# Side-chain swaps in a nanobody against Pyrococcus abyssi SRP19

The target is the signal recognition particle 19 kDa protein (SRP19) of Pyrococcus abyssi: MSKFVIWTSELDSRLSKKYGRVVPRNLAVERPSIEEIEEAAKSLGFKVLQVEREKLNPKLSGIDEDLRTYGRIIIESPYGKAKTLKIIAQKIRELRRRR

The starting binder is a nanobody: QVQLQESGGGLVQAGGSLRLSCAASGRTVSDFNMGWYRQAPGKEREFVATILIPGVTLYADSVKGRFTISRDNAKNTVYLQMNSLKPEDTAVYYCAARKELGLIGRIRSPEAVDYWGQGTQVTVSS

Here is the predicted structure of the unmutated complex.
Amino acid sequence: MSKFVIWTSELDSRLSKKYGRVVPRNLAVERPSIEEIEEAAKSLGFKVLQVEREKLNPKLSGIDEDLRTYGRIIIESPYGKAKTLKIIAQKIRELRRRR
Amino acid sequence: QVQLQESGGGLVQAGGSLRLSCAASGRTVSDFNMGWYRQAPGKEREFVATILIPGVTLYADSVKGRFTISRDNAKNTVYLQMNSLKPEDTAVYYCAARKELGLIGRIRSPEAVDYWGQGTQVTVSS
Repeated sequence: MSKFVIWTSELDSRLSKKYGRVVPRNLAVERPSIEEIEEAAKSLGFKVLQVEREKLNPKLSGIDEDLRTYGRIIIESPYGKAKTLKIIAQKIRELRRRR
Repeated sequence: QVQLQESGGGLVQAGGSLRLSCAASGRTVSDFNMGWYRQAPGKEREFVATILIPGVTLYADSVKGRFTISRDNAKNTVYLQMNSLKPEDTAVYYCAARKELGLIGRIRSPEAVDYWGQGTQVTVSS
């Protein structure tokens, strides 16, 4: 089991890698909320250790206000961070399609 | 509905290689979490490999480093490249499709599979 931090910016298709996106843009999600990431993680059965809704990724310092995205979550996963982010992004897309 | 047709099984000597193919029809493979499972005589069907919709690959510990799952969306086909084959790899290999991610601990479970192929026999002789 690995424990790590996930920022909303890391899955956000609106952002460049310079501003913290980790997931390839075509696999990322537009403006994911911390609530969506938390719901996806719980639905997948990842252990959610902590949610910090108001934190801003330091890499977003100086970005246009419209592109700012807040929140981070600490989770445990049996996979590395990069795989986990892609799995969470897929789940968010699934959850959005059910609406 | 998707129909899955496996091919590429056969008899091979230990240390050899085989490539299994799973051709899909009715739906595109990129809509599913695709996978391979296997069942040896007298044993339960067990997870081998999966390629998830975003392209993430996961493997059973027993095949890591020897087997590679891949997907060719243009041919609507999933592959399992099997290298360094061992007698214990002898089994019927099944292609599988799952519509959605469920609990991560159940990704490997055959009970979560929505569609199965008919299976192809792989026999590894010593």

The site is mostly helical, running along target residues Lys83, Lys86, Ile87, Gln90, Lys91, Glu94 and Arg98, with Leu27 and Leu44 nearby and Gly45, Phe46 and Tyr79 in adjoining loops. Numbering is sequential along each chain and follows no antibody scheme. All structures and binding effects here are computed predictions, not measurements.

The binder's CDR2 lies against target Leu27, Tyr79 and the helix face from Lys83 to Gln90, while Asn33 in CDR1 hydrogen-bonds to target Gln90. In CDR3, Glu100 forms a salt bridge with target Arg98, Leu101 rests on target Leu44 and Gln90, and Ile104 nestles against target Phe46, Tyr79 and Ile87.

## Trial 1: P54Q

With P54Q, the complex is predicted to hold about as well as before. In CDR2, Pro54 sits against target Leu27, Lys86 and Gln90. Glutamine gives up Lys86 but hydrogen-bonds to the Leu27 backbone, and binder residues 53 and 54 gain backbone hydrogen bonds with Gln90. The new bonds may simply offset the lost packing and the cost of taking an amide out of water. The starting design remains the current lead.

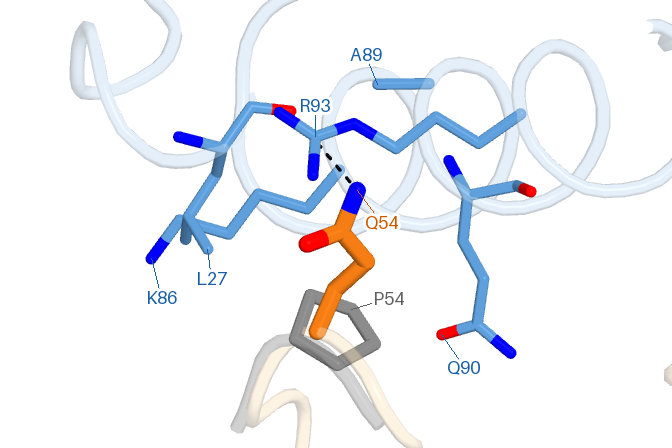
P54Q, with the old side chain in gray, the new one in orange, and target Leu27, Lys86, Ala89, Gln90 and Arg93 in blue. The close-ups each come from a single predicted structure, whose polar contacts are dashed; the text goes by what most predictions agree on, which may be fewer bonds.

## Trial 2: L58Y+I104V

The L58Y+I104V variant is predicted to be a far worse binder than the current lead. Binder Leu58 and Ile104 both lean on target Tyr79, so the pair puts a larger ring and a shorter side chain on the same hydrophobic patch. The variant has no reliable placement on the target, which leaves no new contacts to interpret, and neither swap can be blamed alone.

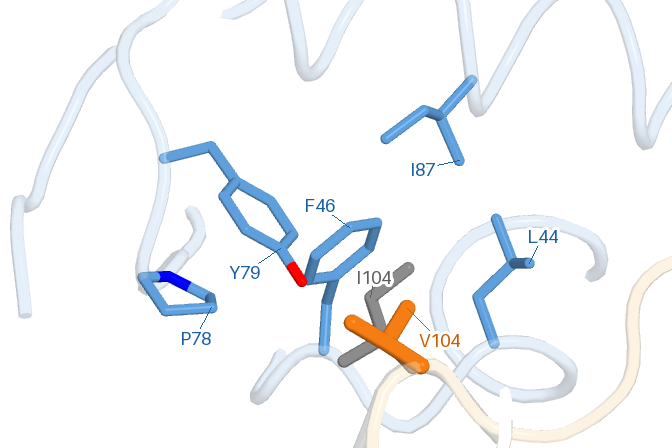
I104V beside target Leu44, Phe46, Pro78, Tyr79 and Ile87.

## Trial 3: I104Q

Our model estimates that I104Q leaves binding about unchanged. Glutamine loses the isoleucine's hydrophobic contacts and its backbone hydrogen bond with target Leu44, and only grazes target Ser43. Its neighbours may compensate: binder Gly102 takes over from Leu101 in bonding to target Lys91, and binder Leu103 reaches target Arg98. The swap is not kept.

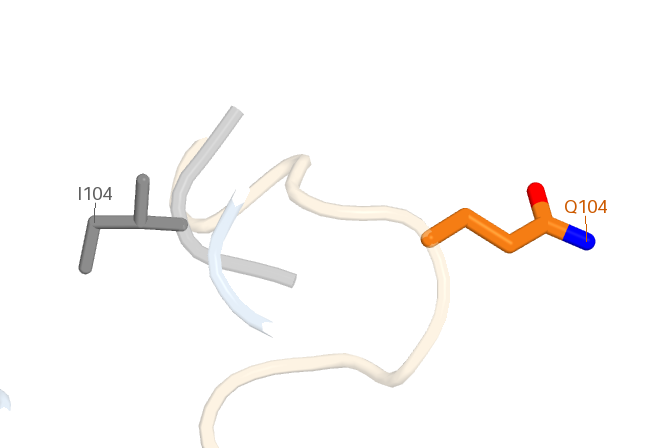
I104Q, with the old binder laid onto the new pose and no target residue close enough to draw.

## Trial 4: L103F

On a quick pass, L103F seems binding-neutral in the prediction. Binder Leu103 only skims target Ser43, Leu44 and Gly45. The phenylalanine settles on Gly45, and binder Ile104 picks up target Pro78, but these contacts are perhaps too peripheral to matter. Leucine stays.

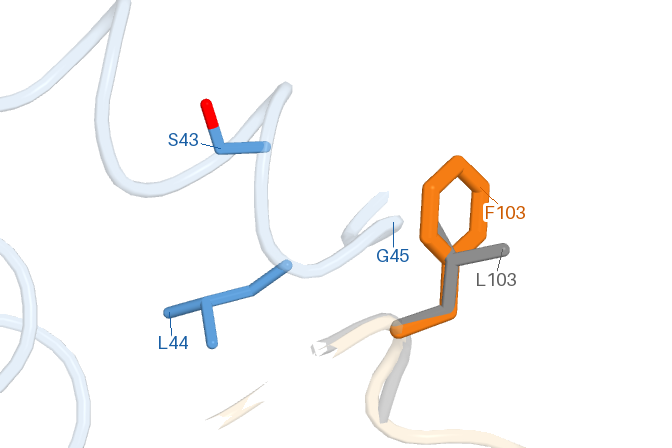
L103F next to target Ser43, Leu44 and Gly45.

## Trial 5: I53E+L58W

The I53E+L58W variant's predicted grip is about as tight as before. Binder Glu53 keeps the contact with target Gln90 and adds a backbone hydrogen bond there, along with a salt bridge to target Arg93, but it also approaches the like charge of target Glu94. Binder Trp58 extends beyond target Tyr79 to Lys83 and Ile87, while binder Leu52 loses its hold on Ile87. Gains and losses plausibly cancel, and neither swap is kept.

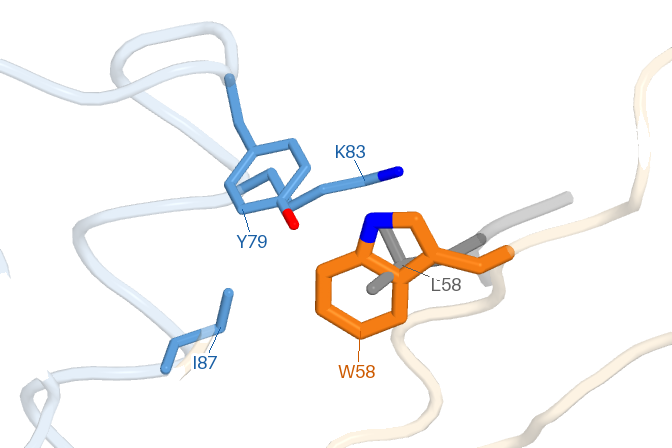
L58W with target Tyr79, Lys83 and Ile87.

## Trial 6: P54V

Owing to P54V, the modelled complex strengthens greatly. Valine keeps the proline's contacts with target Leu27, Lys86 and Gln90, while binder residues 53 and 54 gain backbone hydrogen bonds with Gln90. Replacing proline frees a backbone NH and relaxes the loop's geometry, but glutamine gains those bonds too, without benefit. The likely advantage is having them together with a compact nonpolar side chain that still lies against Lys86. This becomes the current lead.

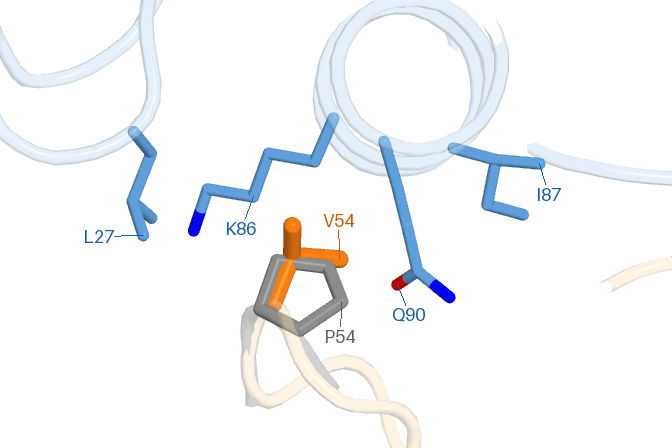
P54V among target Leu27, Lys86, Ile87 and Gln90.

## Trial 7: N33Q+V54H

Against this target, N33Q+V54H is expected to bind far worse than the current lead. Binder Asn33 and Val54 both engage target Gln90. A longer amide could misplace the hydrogen bond from position 33, and an imidazole could fit poorly where valine sits. The variant has no trustworthy bound structure, so both ideas remain conjecture.

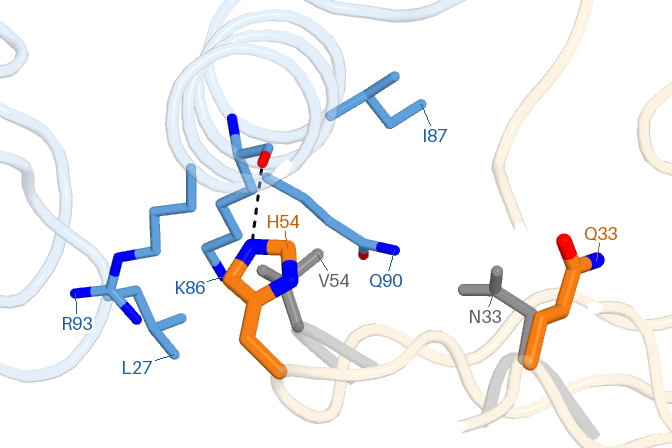
V54H and N33Q with target Leu27, Lys86, Ile87, Gln90 and Arg93.

## Trial 8: F32V+I107S

Our model estimates that F32V+I107S boosts binding. Position 32 in CDR1 makes no lasting target contact before or after, and serine at 107 in CDR3 loses the isoleucine's faint touch on target Tyr79. Elsewhere, binder Ile104 gains packing against target Leu44. The contacts at the swapped positions do not explain the gain, which may come indirectly through loop shape. Both swaps enter the current lead, their separate shares unknown.

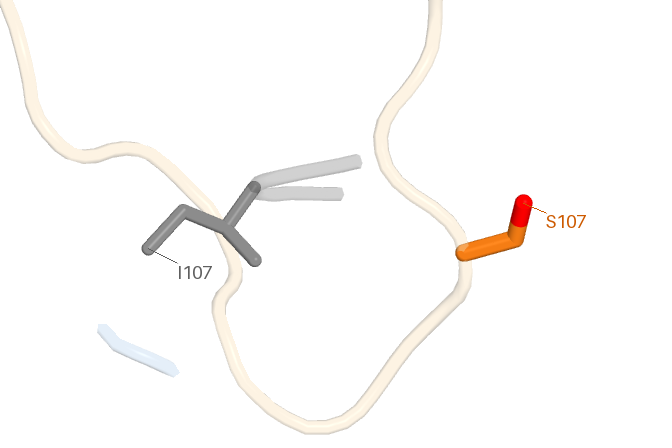
I107S, with the old binder superposed on the new pose and no target residue near enough to show.

## Trial 9: V54N+L103N

At first look, V54N+L103N seems to hurt predicted binding severely. Polar amides replace binder Val54, which sits against target Leu27, Lys86 and Gln90, and binder Leu103, which hardly meets the target. Losing the valine's nonpolar contact is the more natural suspect, but the swaps come together and the variant finds no dependable docking position.

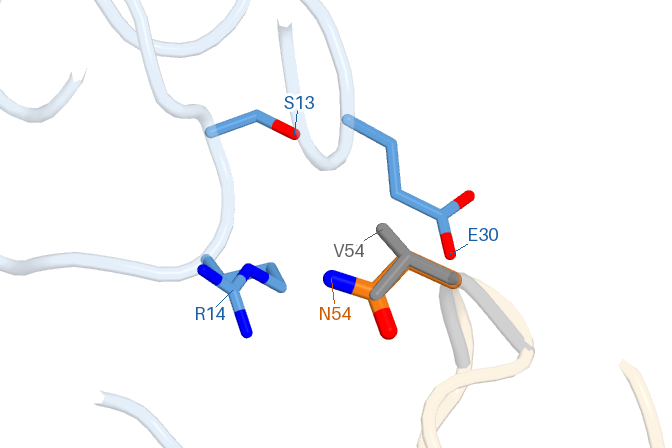
V54N, with the old binder laid onto the new pose and target Ser13, Arg14 and Glu30 drawn.

## Trial 10: K99R

The K99R variant's computed grip is no tighter or looser than before. Lysine and arginine at this CDR3 position both just brush target Glu94, and neither forms a salt bridge. Binder Leu101 gains some packing on Glu94 to no evident effect, so the current lead keeps Lys99.

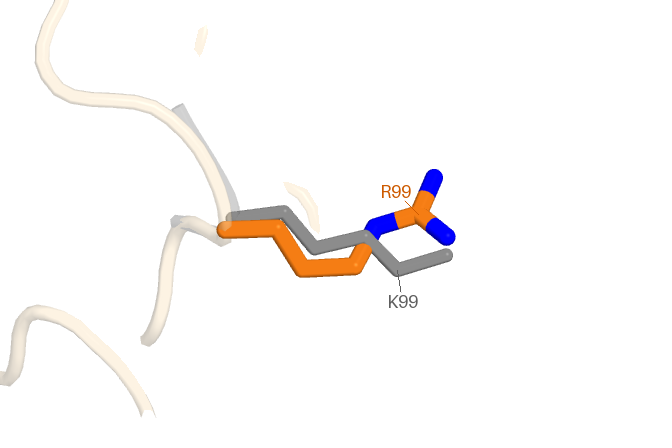
K99R, with no target residue close enough to draw.

## Trial 11: R108L

Owing to R108L, the complex is predicted to strengthen. Binder Arg108 has no persistent target contact, and leucine only grazes target Tyr79. The larger changes lie earlier in CDR3: Gly105 gains a backbone-to-backbone hydrogen bond with target Leu44, Arg106 settles on target Gly45, and Ile104 gives up its packing on Tyr79. My inference is that leucine lets the loop lie better along the target backbone. The swap joins the current lead.

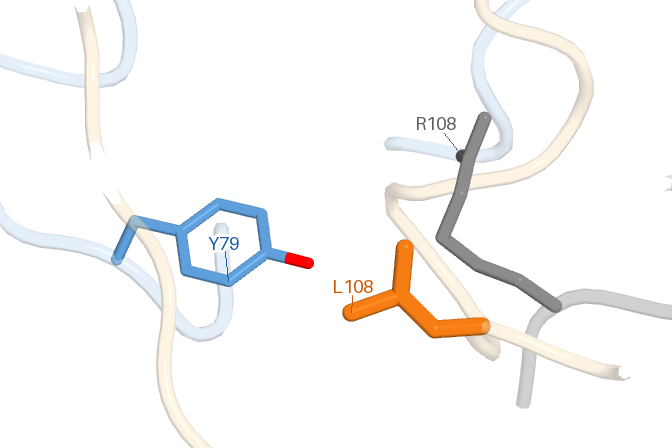
R108L near target Tyr79.

## Trial 12: V54I

The V54I variant is modelled to be about as good a binder as the current lead. Isoleucine keeps the valine's contacts and reaches target Ala89, while binder Glu100 stops packing against target Glu94. The position appears to accept another beta-branched nonpolar residue without rewarding the extra carbon. Valine stays.

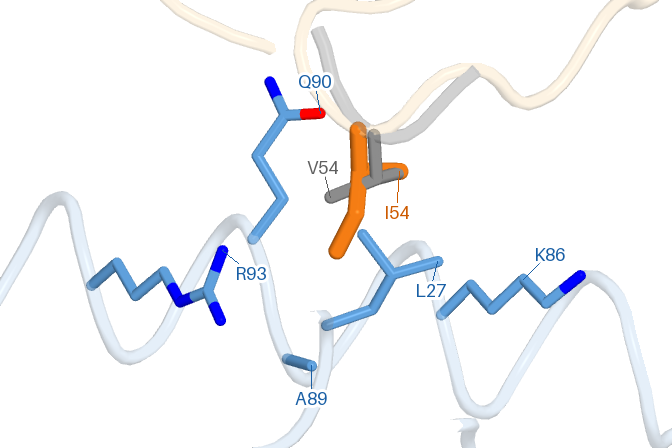
V54I among target Leu27, Lys86, Ala89, Gln90 and Arg93.

## Trial 13: V113I

Our model estimates that V113I makes little difference to binding. Neither residue at this CDR3 position holds a steady contact with the target, so a conservative swap presumably has little to act on. It is not carried forward.

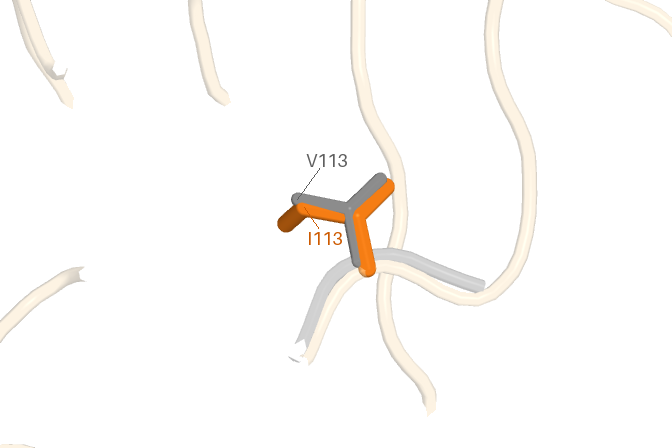
V113I, with no target residue near enough to show.

## Trial 14: I104L

A quick pass on I104L suggests that it hurts predicted binding. Leucine keeps the backbone bond and packing with target Leu44 and even adds packing on target Tyr79 and Ile87. However, binder Gly105 trades its backbone bond with Leu44 for one with Tyr79, and binder Arg106 leaves target Gly45. The lost contacts are the ones that arrive with R108L, suggesting that the loop's path now matters more than extra side-chain packing. Isoleucine stays.

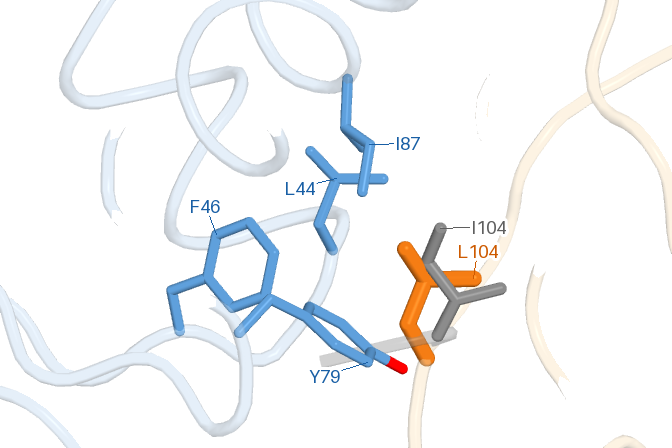
I104L with target Leu44, Phe46, Tyr79 and Ile87.

## Trial 15: L101D+G102K

The L101D+G102K variant's predicted grip is far looser than before. Binder Leu101 lies against target Leu44, Ile87, Gln90 and Lys91. Aspartate loses that packing and brings a negative charge close to target Glu94, and binder Glu100 loses its salt bridge with target Arg98. Binder Lys102, like the glycine it replaces, makes only glancing contact. The chemistry points toward Asp101, although losing the glycine's flexibility may also cost something.

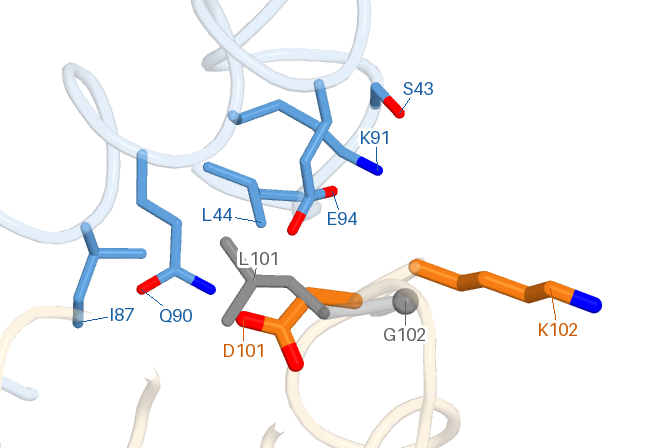
L101D and G102K with target Ser43, Leu44, Ile87, Gln90, Lys91 and Glu94.

## Trial 16: V54T+L103I

Owing to V54T+L103I, the modelled complex weakens sharply. Threonine has valine's shape with a hydroxyl in place of a methyl, and it gains a hydrogen bond to target Gln90 while losing target Lys86. Binder Ile103 rests on target Gly45, which the leucine only skims. Meanwhile, the backbone bonds from binder Ile53 to target Gln90 and from binder Gly105 to target Leu44 disappear. Polarity at 54, branching at 103 or both could be responsible, and neither swap is kept.

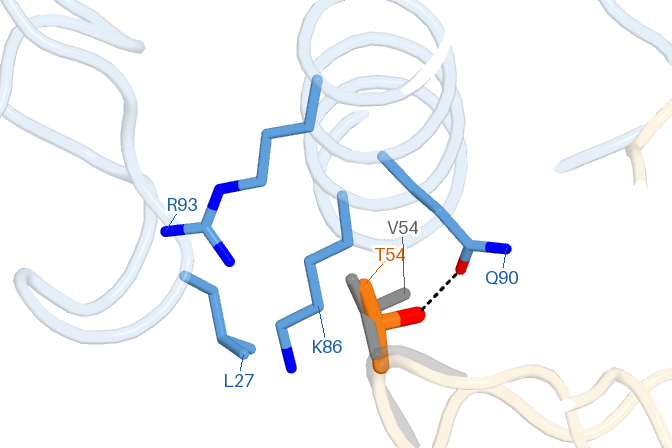
V54T with target Leu27, Lys86, Gln90 and Arg93.

## The design with F32V+P54V+I107S+R108L

The best design overall is the lead from trial 11. It is predicted to bind far better than the starting nanobody, and its interface is modelled with confidence.

Its sequence is: QVQLQESGGGLVQAGGSLRLSCAASGRTVSDVNMGWYRQAPGKEREFVATILIVGVTLYADSVKGRFTISRDNAKNTVYLQMNSLKPEDTAVYYCAARKELGLIGRSLSPEAVDYWGQGTQVTVSS

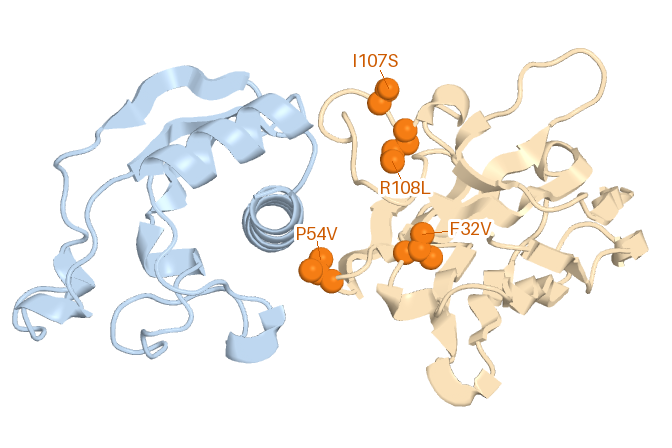
The whole final complex, with the target in pale blue, the binder in pale orange and the side chains changed by F32V+P54V+I107S+R108L as orange spheres.

## What this target wants from a binder

The predictions favor a binder that surrounds target Gln90, with a hydrogen bond from Asn33 and backbone bonds from positions 53 and 54. Binder position 54 does best with valine or isoleucine, nonpolar and beta-branched, against target Leu27 and Lys86. Proline and glutamine do less well, and histidine, asparagine and threonine appear only in paired swaps that fare far worse. Nonpolar binder residues at 52, 56 and 58 cover the surface around target Ile87, Lys83 and Tyr79.

In CDR3, the predictions favor keeping hydrophobic Leu101 against target Leu44 and Ile87, with Glu100 paired to target Arg98. Another acid beside target Glu94 looks best avoided at position 101. Binder Ile104 and Gly105 bond to the backbone of target Leu44, and in that arrangement isoleucine is preferred to leucine, although the starting loop tolerates glutamine.

Binder positions with little direct contact also count: leucine is favored at 108, as is the combination of Val32 and Ser107. Extra bulk or an extra polar bond often brings no predicted gain, so the changes to distrust are those that add a contact at the expense of existing nonpolar packing or backbone hydrogen bonds.